# Side-chain replacements in a minibinder against RsmD

An arginine projects from a strand of the target, close to an aspartate, at a site where strands, a helix and nearby loops form a mixed surface of charges and exposed backbone. The target is the 16S rRNA (guanine(966)-N(2))-methyltransferase RsmD from Thermodesulfobacteriota, possibly represented here by a single domain.

Target sequence: MRIISGSARGTKLATFTGCEIRPTSDRVRGAIFSKLCSRLGSFNKLKILDIFAGTGAMGLEALSRGAETAVFVDKGQQAKKIISSNSKHCHLQEKTRIINQNAQTALGTLTEHHFDLIFIDPPYNKGMLPQIIQLIDTHKLLATNGIICAEEDKQASIPEQIGVYELLDRRDYGNTSIYLFSSSEE

Starting design, a 65-residue minibinder: NLPLAEQRVILARMKRVRRSLRQRGPTPHTAEGRRRLIDAQDAFDGGDFARAEALVTALEAFVAQ

The two are predicted to dock like this:
Amino acid sequence: MRIISGSARGTKLATFTGCEIRPTSDRVRGAIFSKLCSRLGSFNKLKILDIFAGTGAMGLEALSRGAETAVFVDKGQQAKKIISSNSKHCHLQEKTRIINQNAQTALGTLTEHHFDLIFIDPPYNKGMLPQIIQLIDTHKLLATNGIICAEEDKQASIPEQIGVYELLDRRDYGNTSIYLFSSSEE
Amino acid sequence: NLPLAEQRVILARMKRVRRSLRQRGPTPHTAEGRRRLIDAQDAFDGGDFARAEALVTALEAFVAQ
């Protein structure tokens, strides 16, 4: 696993040992970010939220491509250590904030922080994804033209409307689906 | 090179079409509409904004039938 593009291109990221986390391949992450770039225009000056951040690969890729800041949320102590180490190896630690709390609590502390891009990669098949997206609406965490990029098992049933957010696109990559949501208000 | 504002217009058109297809429910017509929407989205995401706009225009006409 490595950063694909931007200021930290080619930097190898530390990953978990003994965890049942399946990292998105470099190829799939590249495809996701190409799609996000087309929809957002650029990553410059964007504010990023990475929920269930794991290694921080998604948020760090966005920072490498020019994002202004990233907040990483993960309750795991191993994730906190790995995100910190990876951000330092990428020379992106000054743009990084790590919140080592469960997602529900952490999101409540961020009320009306308007993020341009929110990544969500919860444990599969726990019903958490719709709940987290609803909390993003409740706390007004997504900027007007922002995008939620969510990952879930491809057999999960995810509503096409959650709060004010509507599904823009769903694509399968192996056994995983990537969902893009944005505000239905325009 | 298409300005970001014009790119966002194409995105808004695709969003409205997706909403219309969802509201009509599953039929052979809306299934074909969803397939055509995927083609427009693929062109857009690949940076072919001229093709994406052409596909969205045809799709809007198709959905209106």

All structures and binding outcomes described here were computed, and none was measured.

In the starting model, the binder's first helix ran from the target's Asn145 and Arg39 to the strand bearing Glu166, Leu167 and Leu168. Its second helix met the target's Lys35, Ser38, Arg39, Glu160, Leu168 and Arg171. Each round applied one or more replacements to the baseline, the best design up to that point, and was compared with it.

## Round 1: R18K + R22M

The predicted effect of R18K + R22M was a large decrease in binding. In the binder's first helix, Arg18 had formed a salt bridge with the target's Glu160, hydrogen-bonded to the Leu167 backbone and rested against Leu167 and Leu168. Binder Arg22 had hydrogen-bonded to target Gln161.

The variant could not be placed reliably on the target. Lysine is shorter than arginine and methionine is uncharged, so either replacement might have disrupted these polar contacts. The starting design remained the baseline.

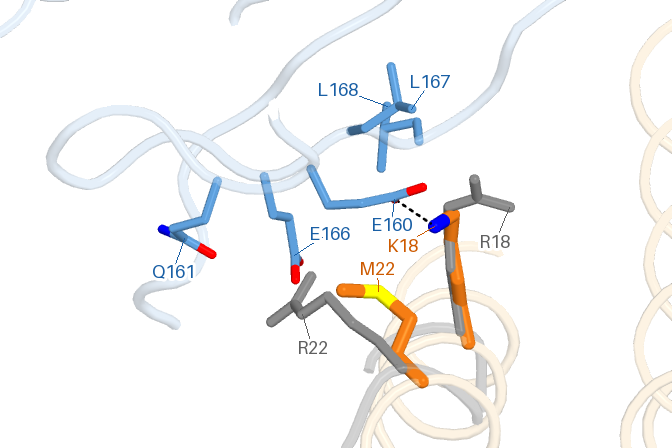
R18K + R22M near target Glu160, Gln161, Glu166, Leu167 and Leu168, with old side chains in gray, new ones in orange and target residues in blue. In every panel, a dashed line is a polar contact in that particular model; the text counts only contacts that most of the models share.

## Round 2: R19K

After R19K, the binder was predicted to hold the target far more loosely than the baseline did. Arg19, in the first helix, had paired with the target's Glu166 and hydrogen-bonded to the backbone of Ser184. No dependable complex emerged with lysine. Because the positive charge was preserved, the loss suggested a need for arginine's reach or its broad, hydrogen-bonding guanidinium group. The replacement was dropped.

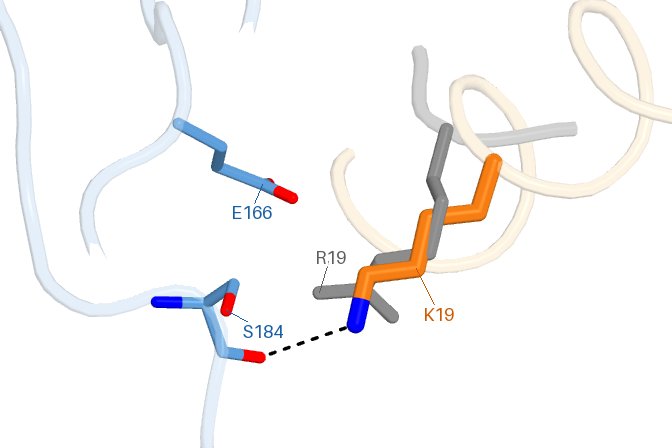
R19K beside target Glu166 and Ser184.

## Round 3: K15F + Q41Y

Modeling suggested that K15F + Q41Y greatly loosened binding relative to the baseline. Lys15 of the first helix had lain against target Leu168 while hydrogen-bonding to Ser182 and the Ser183 backbone. Gln41 of the second helix had hydrogen-bonded to the Leu168 backbone.

The variant's position was uncertain. Phenylalanine cannot donate the lysine's hydrogen bonds, and bulky tyrosine may have fitted poorly against the strand, but their effects could not be separated. Neither was kept.

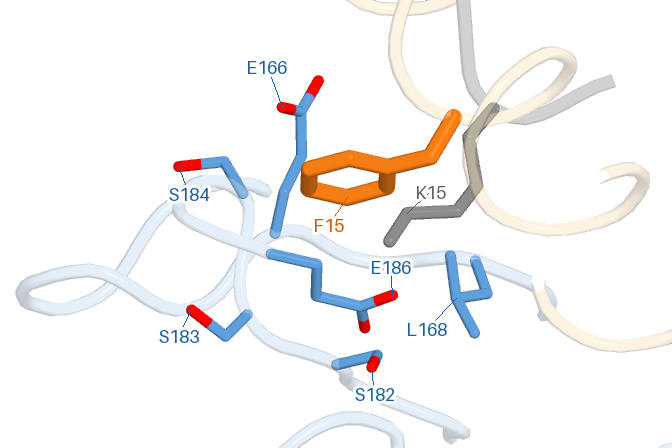
K15F among target Glu166, Leu168, Ser182, Ser183, Ser184 and Glu186.

## Round 4: I38R

For I38R, the computed change in binding was an increase. Ile38, in the binder's second helix, had only grazed the target's Arg171, whereas the new arginine packed against it. This brought like charges together, but guanidinium groups can stack, and the binder's Asp42, already paired with Arg171, may have offset the repulsion. The added packing plausibly outweighed the electrostatic cost. I38R entered the baseline.

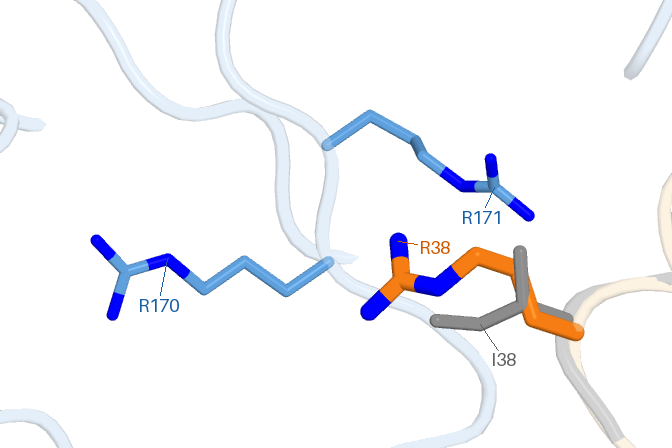
I38R next to target Arg170 and Arg171.

## Round 5: L21I

With L21I, the binder was expected to grip the target about as tightly as the baseline did. Neither leucine nor isoleucine at this first-helix position made lasting contact with the target, consistent with a neutral exchange between similar hydrophobic residues. Leu21 was retained.

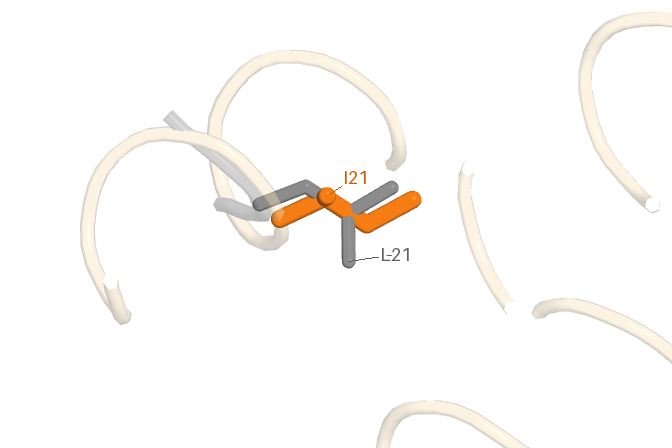
L21I, with no target residue close enough to be drawn.

## Round 6: L4D + R19H

The calculations indicated that L4D + R19H weakened binding sharply. Leu4, near the start of the first helix, had lightly touched the target's Leu40 and Gly41, while Arg19 had engaged Glu166 and the Ser184 backbone. No trustworthy binding arrangement was found for the variant. Aspartate put a charge beside a nonpolar contact, and histidine is short and mostly neutral, so either could have contributed. The baseline was unchanged.

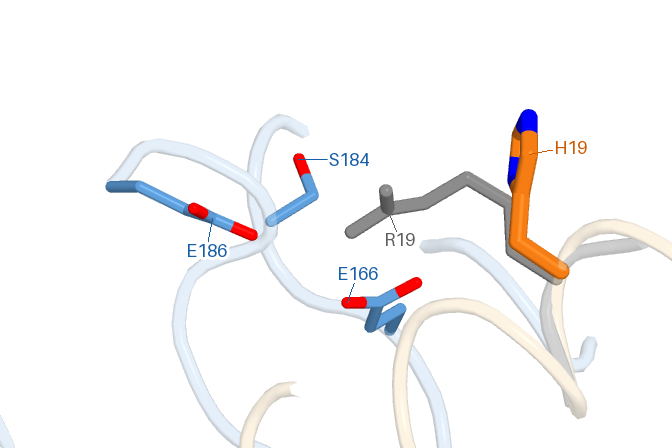
R19H near target Glu166, Ser184 and Glu186, with the variant laid onto the earlier design's pose.

## Round 7: D42Q + F44Q

The predicted result of D42Q + F44Q was a large drop in binding. Both positions lay in the binder's second helix, where Asp42 had formed a salt bridge with target Arg171 and Phe44 had covered Ser38 and Arg39. The glutamines removed a negative charge and an aromatic surface together, and the model no longer settled on a clear complex. Which loss mattered more was unresolved, and both replacements were discarded.

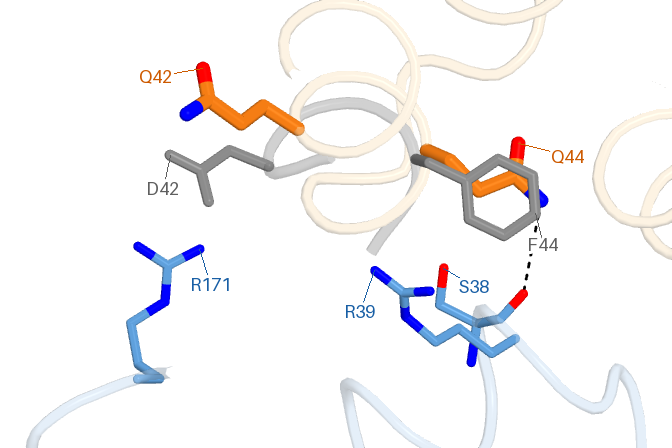
D42Q + F44Q facing target Ser38, Arg39 and Arg171.

## Round 8: R19H

After R19H alone, the binder's computed hold on the target was far looser than the baseline's. Its placement was again uncertain, showing that this replacement was damaging without L4D. Histidine probably lacked the length and charge to reproduce the bonds from Arg19 to the target's Glu166 and Ser184 backbone. Arg19 stayed.

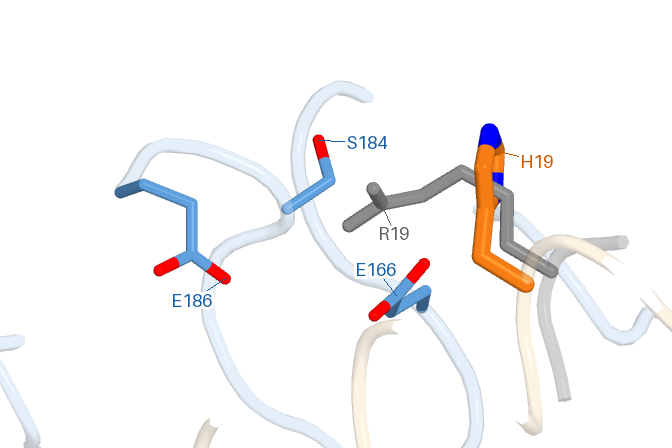
R19H beside target Glu166, Ser184 and Glu186.

## Round 9: R34Y + R38E

The modeled complex suggested that R34Y + R38E loosened binding relative to the baseline. At position 34 of the binder's second helix, arginine and tyrosine both only brushed target Glu160 in this comparison. Binder Glu38 kept the packing against Arg171 and exchanged the like-charge encounter for a salt bridge and a backbone hydrogen bond. Binder Asp45 also gained a salt bridge with target Lys35.

These apparently favorable contacts did not explain the decline, which could not be assigned to either replacement. The pair was not carried forward.

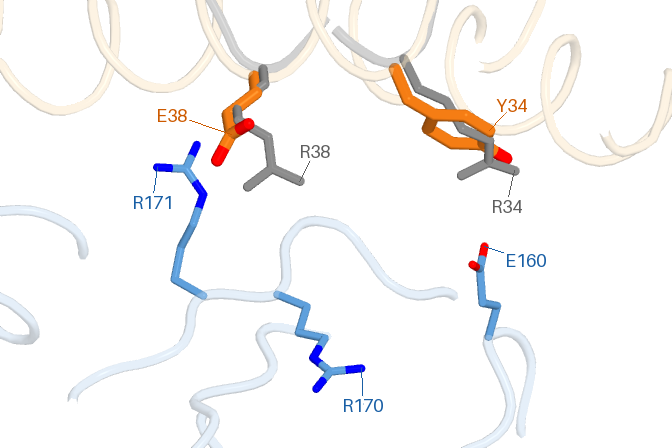
R34Y + R38E near target Glu160, Arg170 and Arg171.

## Round 10: A5P

The predicted change in binding for A5P was an increase. Neither alanine nor proline at this position engaged the target steadily, but the binder's Pro3 now packed against target Leu40 and Gly41. Proline is often tolerated in the first turn of a helix, and its restricted backbone may have positioned the neighboring residues more favorably. A5P joined I38R in the baseline.

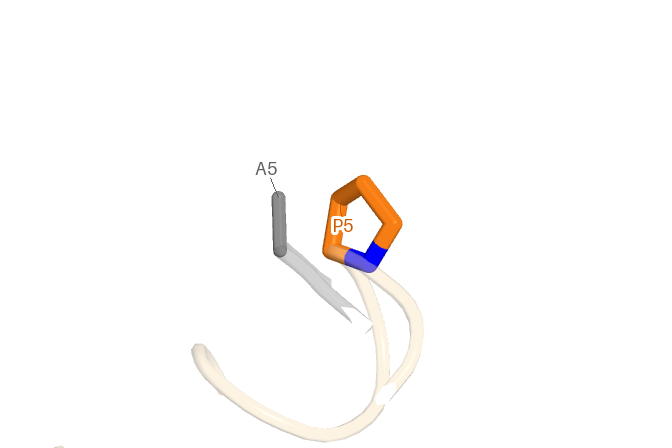
A5P, with no target residue within drawing range.

## Round 11: L2F

Carrying L2F, the binder was predicted to hold on about as firmly as the baseline did. Leu2, in the binder's N-terminal loop, had made glancing contact with target Leu40 and Gly41, and phenylalanine lay against Asn145 instead. Trading one peripheral contact for another apparently brought no net benefit, so Leu2 remained.

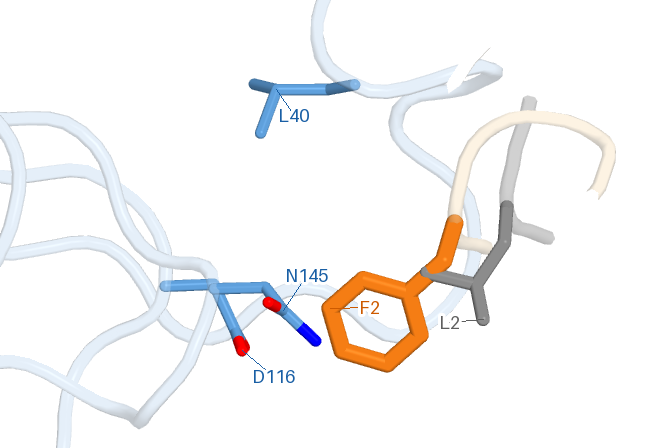
L2F near target Leu40, Asp116 and Asn145.

## Round 12: K15E

Modeling indicated that K15E made binding much weaker. In the baseline, binder Lys15 packed against target Glu166 and Leu168, formed a salt bridge with Glu166, and hydrogen-bonded to Ser182 and the Ser183 backbone. The variant had no reliable placement. Glutamate probably repelled Glu166 and could not substitute for lysine as a hydrogen-bond donor. It was not adopted.

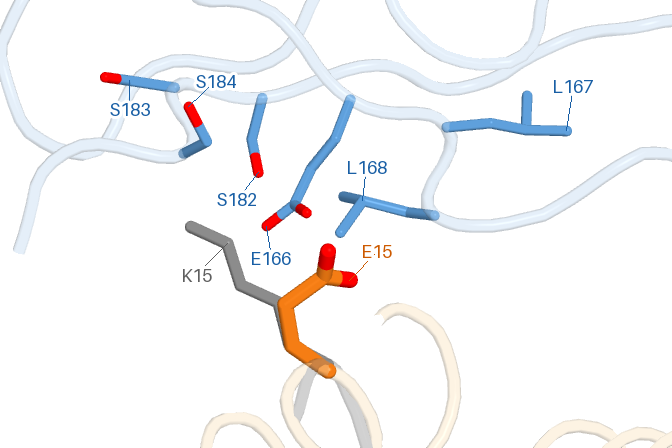
K15E among target Glu166, Leu167, Leu168, Ser182, Ser183 and Ser184, with the variant laid onto the earlier design's pose.

## Round 13: K15M + D42N

For K15M + D42N, the computed effect was a large decrease in binding. Binder Met15 preserved the packing against target Glu166 and Leu168 but lost the lysine's salt bridge and hydrogen bonds. Binder Asn42 made a hydrogen bond to target Arg171 in place of a salt bridge, and binder Gln41 no longer packed against target Asp169.

Roughly preserving side-chain shape while removing charge thus appeared insufficient, although the cost at each position was not isolated. The baseline stood.

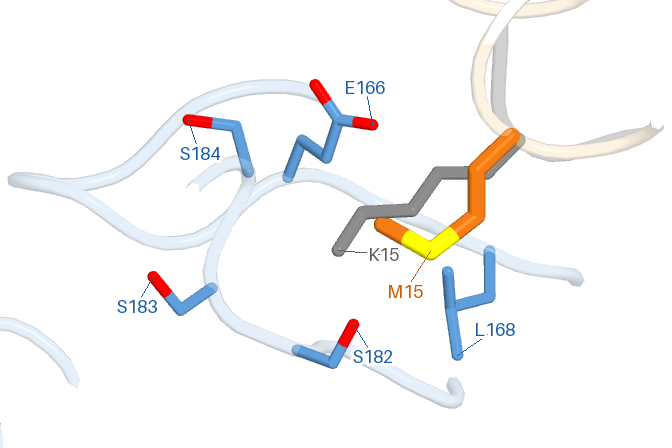
K15M beside target Glu166, Leu168, Ser182, Ser183 and Ser184.

## Round 14: R19K

When R19K was applied to the baseline containing A5P and I38R, the predicted grip was far looser. Binder Arg19 had formed salt bridges with target Glu166 and Glu186, whereas Lys19 found no steady partner. Binder Lys15 also left Glu166 and Leu168 for Ser184 and the Glu185 backbone, and binder Arg18 came close to the like-charged Arg39 of the target.

These shifts suggested that Arg19 helped align the first helix along the site. It was retained.

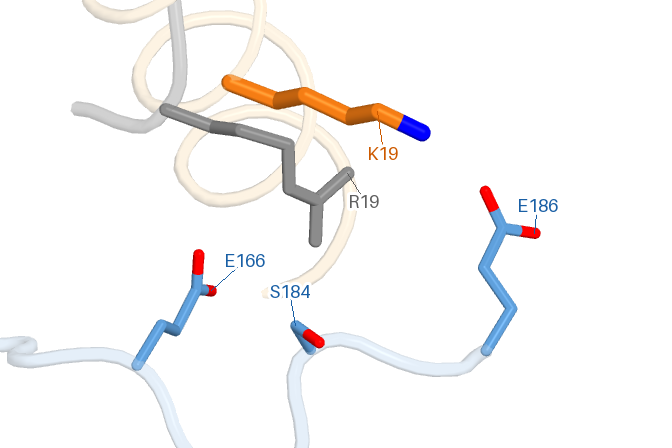
R19K near target Glu166, Ser184 and Glu186.

## Round 15: Q7R + R34Y

The modeled complex suggested that Q7R + R34Y greatly tightened binding relative to the baseline. Gln7, in the first helix, had lacked a stable target contact, while Arg7 hydrogen-bonded to the backbone of target Ser38. Binder Tyr34 only skimmed target Glu160, giving up the salt bridge that Arg34 made in this baseline.

Binder Leu4 and Arg8 gained packing against target Leu40 and Asn145, respectively. Binder Pro3 left Leu40 and Gly41, and Lys15 lost its salt bridge with Glu166. Arginine is well suited to reaching exposed carbonyls near the end of a target helix, which offered a plausible explanation, but Q7R was not tested alone. Both replacements entered the baseline.

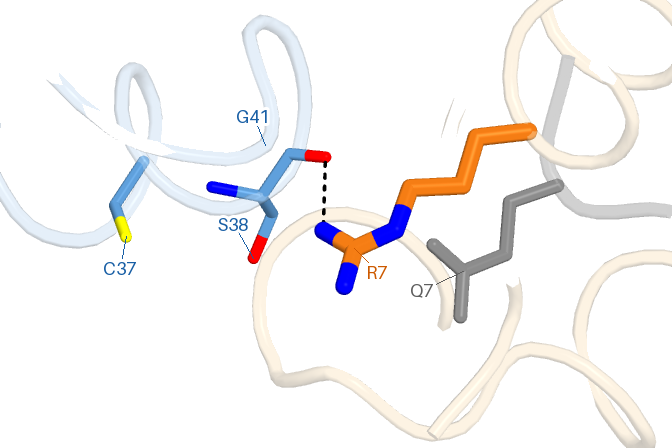
Q7R next to target Cys37, Ser38 and Gly41.

## Round 16: Q41E

The predicted binding change for Q41E was a decrease. Binder Gln41 had hydrogen-bonded to the target's Leu168 backbone and packed against Asp169. Glutamate gained a salt bridge with Arg171 but lost that hydrogen bond and placed a negative charge near Asp169. Binder Arg18 also shifted its backbone bond from Leu167 to Leu168 and lost its packing against Leu167. The neutral amide apparently suited this mixed-charge surface better, and Gln41 was kept.

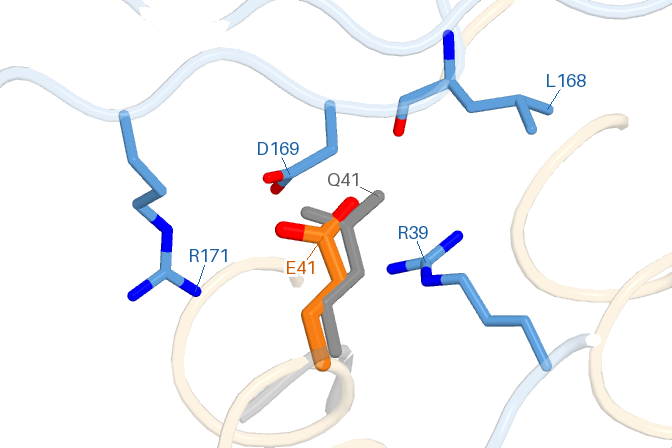
Q41E among target Arg39, Leu168, Asp169 and Arg171.

## Final design

The best design was the round 15 variant, carrying A5P + Q7R + R34Y + I38R. It was predicted to bind far better than the starting design, with a confidently modeled interface.

Final sequence: NLPLPERRVILARMKRVRRSLRQRGPTPHTAEGYRRLRDAQDAFDGGDFARAEALVTALEAFVAQ

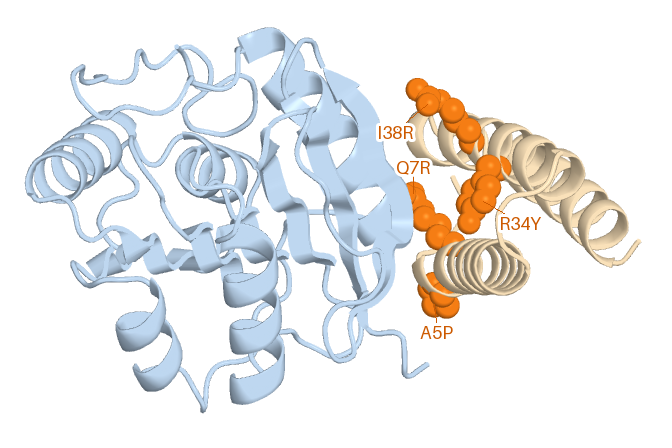
The whole final complex, with the target in pale blue, the binder in pale orange and side chains that differ from the start as orange spheres.

## What the predictions favor

The predictions favored long, basic side chains on the binder's first helix. The clearest requirements were Arg19, paired with target Glu166, and Lys15, bonded to Ser182 and the Ser183 backbone. Binder Arg18 lay along target Leu167 and Leu168, and Arg22 reached Glu160 and Glu166, although these arginines were tested only together. Near the N-terminus, the best design combined Pro5 with Arg7 at the target's Ser38 backbone, flanked by packing from Leu4, Arg8 and Leu11.

On the second helix, the models favored a neutral amide at position 41 and arginine over isoleucine at position 38. Acidic Asp42 at target Arg171 and aromatic Phe44 over Ser38 and Arg39 also appeared worth keeping, on evidence from combined replacements. Binder Asp45, paired with target Arg39, and Phe49 of the third helix, against Ser38, completed the interface but were never varied.

The predictions argued against lysine or histidine at binder position 19, glutamate at 15 or 41, and probably nonpolar residues at 15. They also cautioned against judging a design by charge pairing alone: added salt bridges accompanied weaker predicted binding in rounds 9 and 16, while the best design tolerated like charges at the target's Arg171.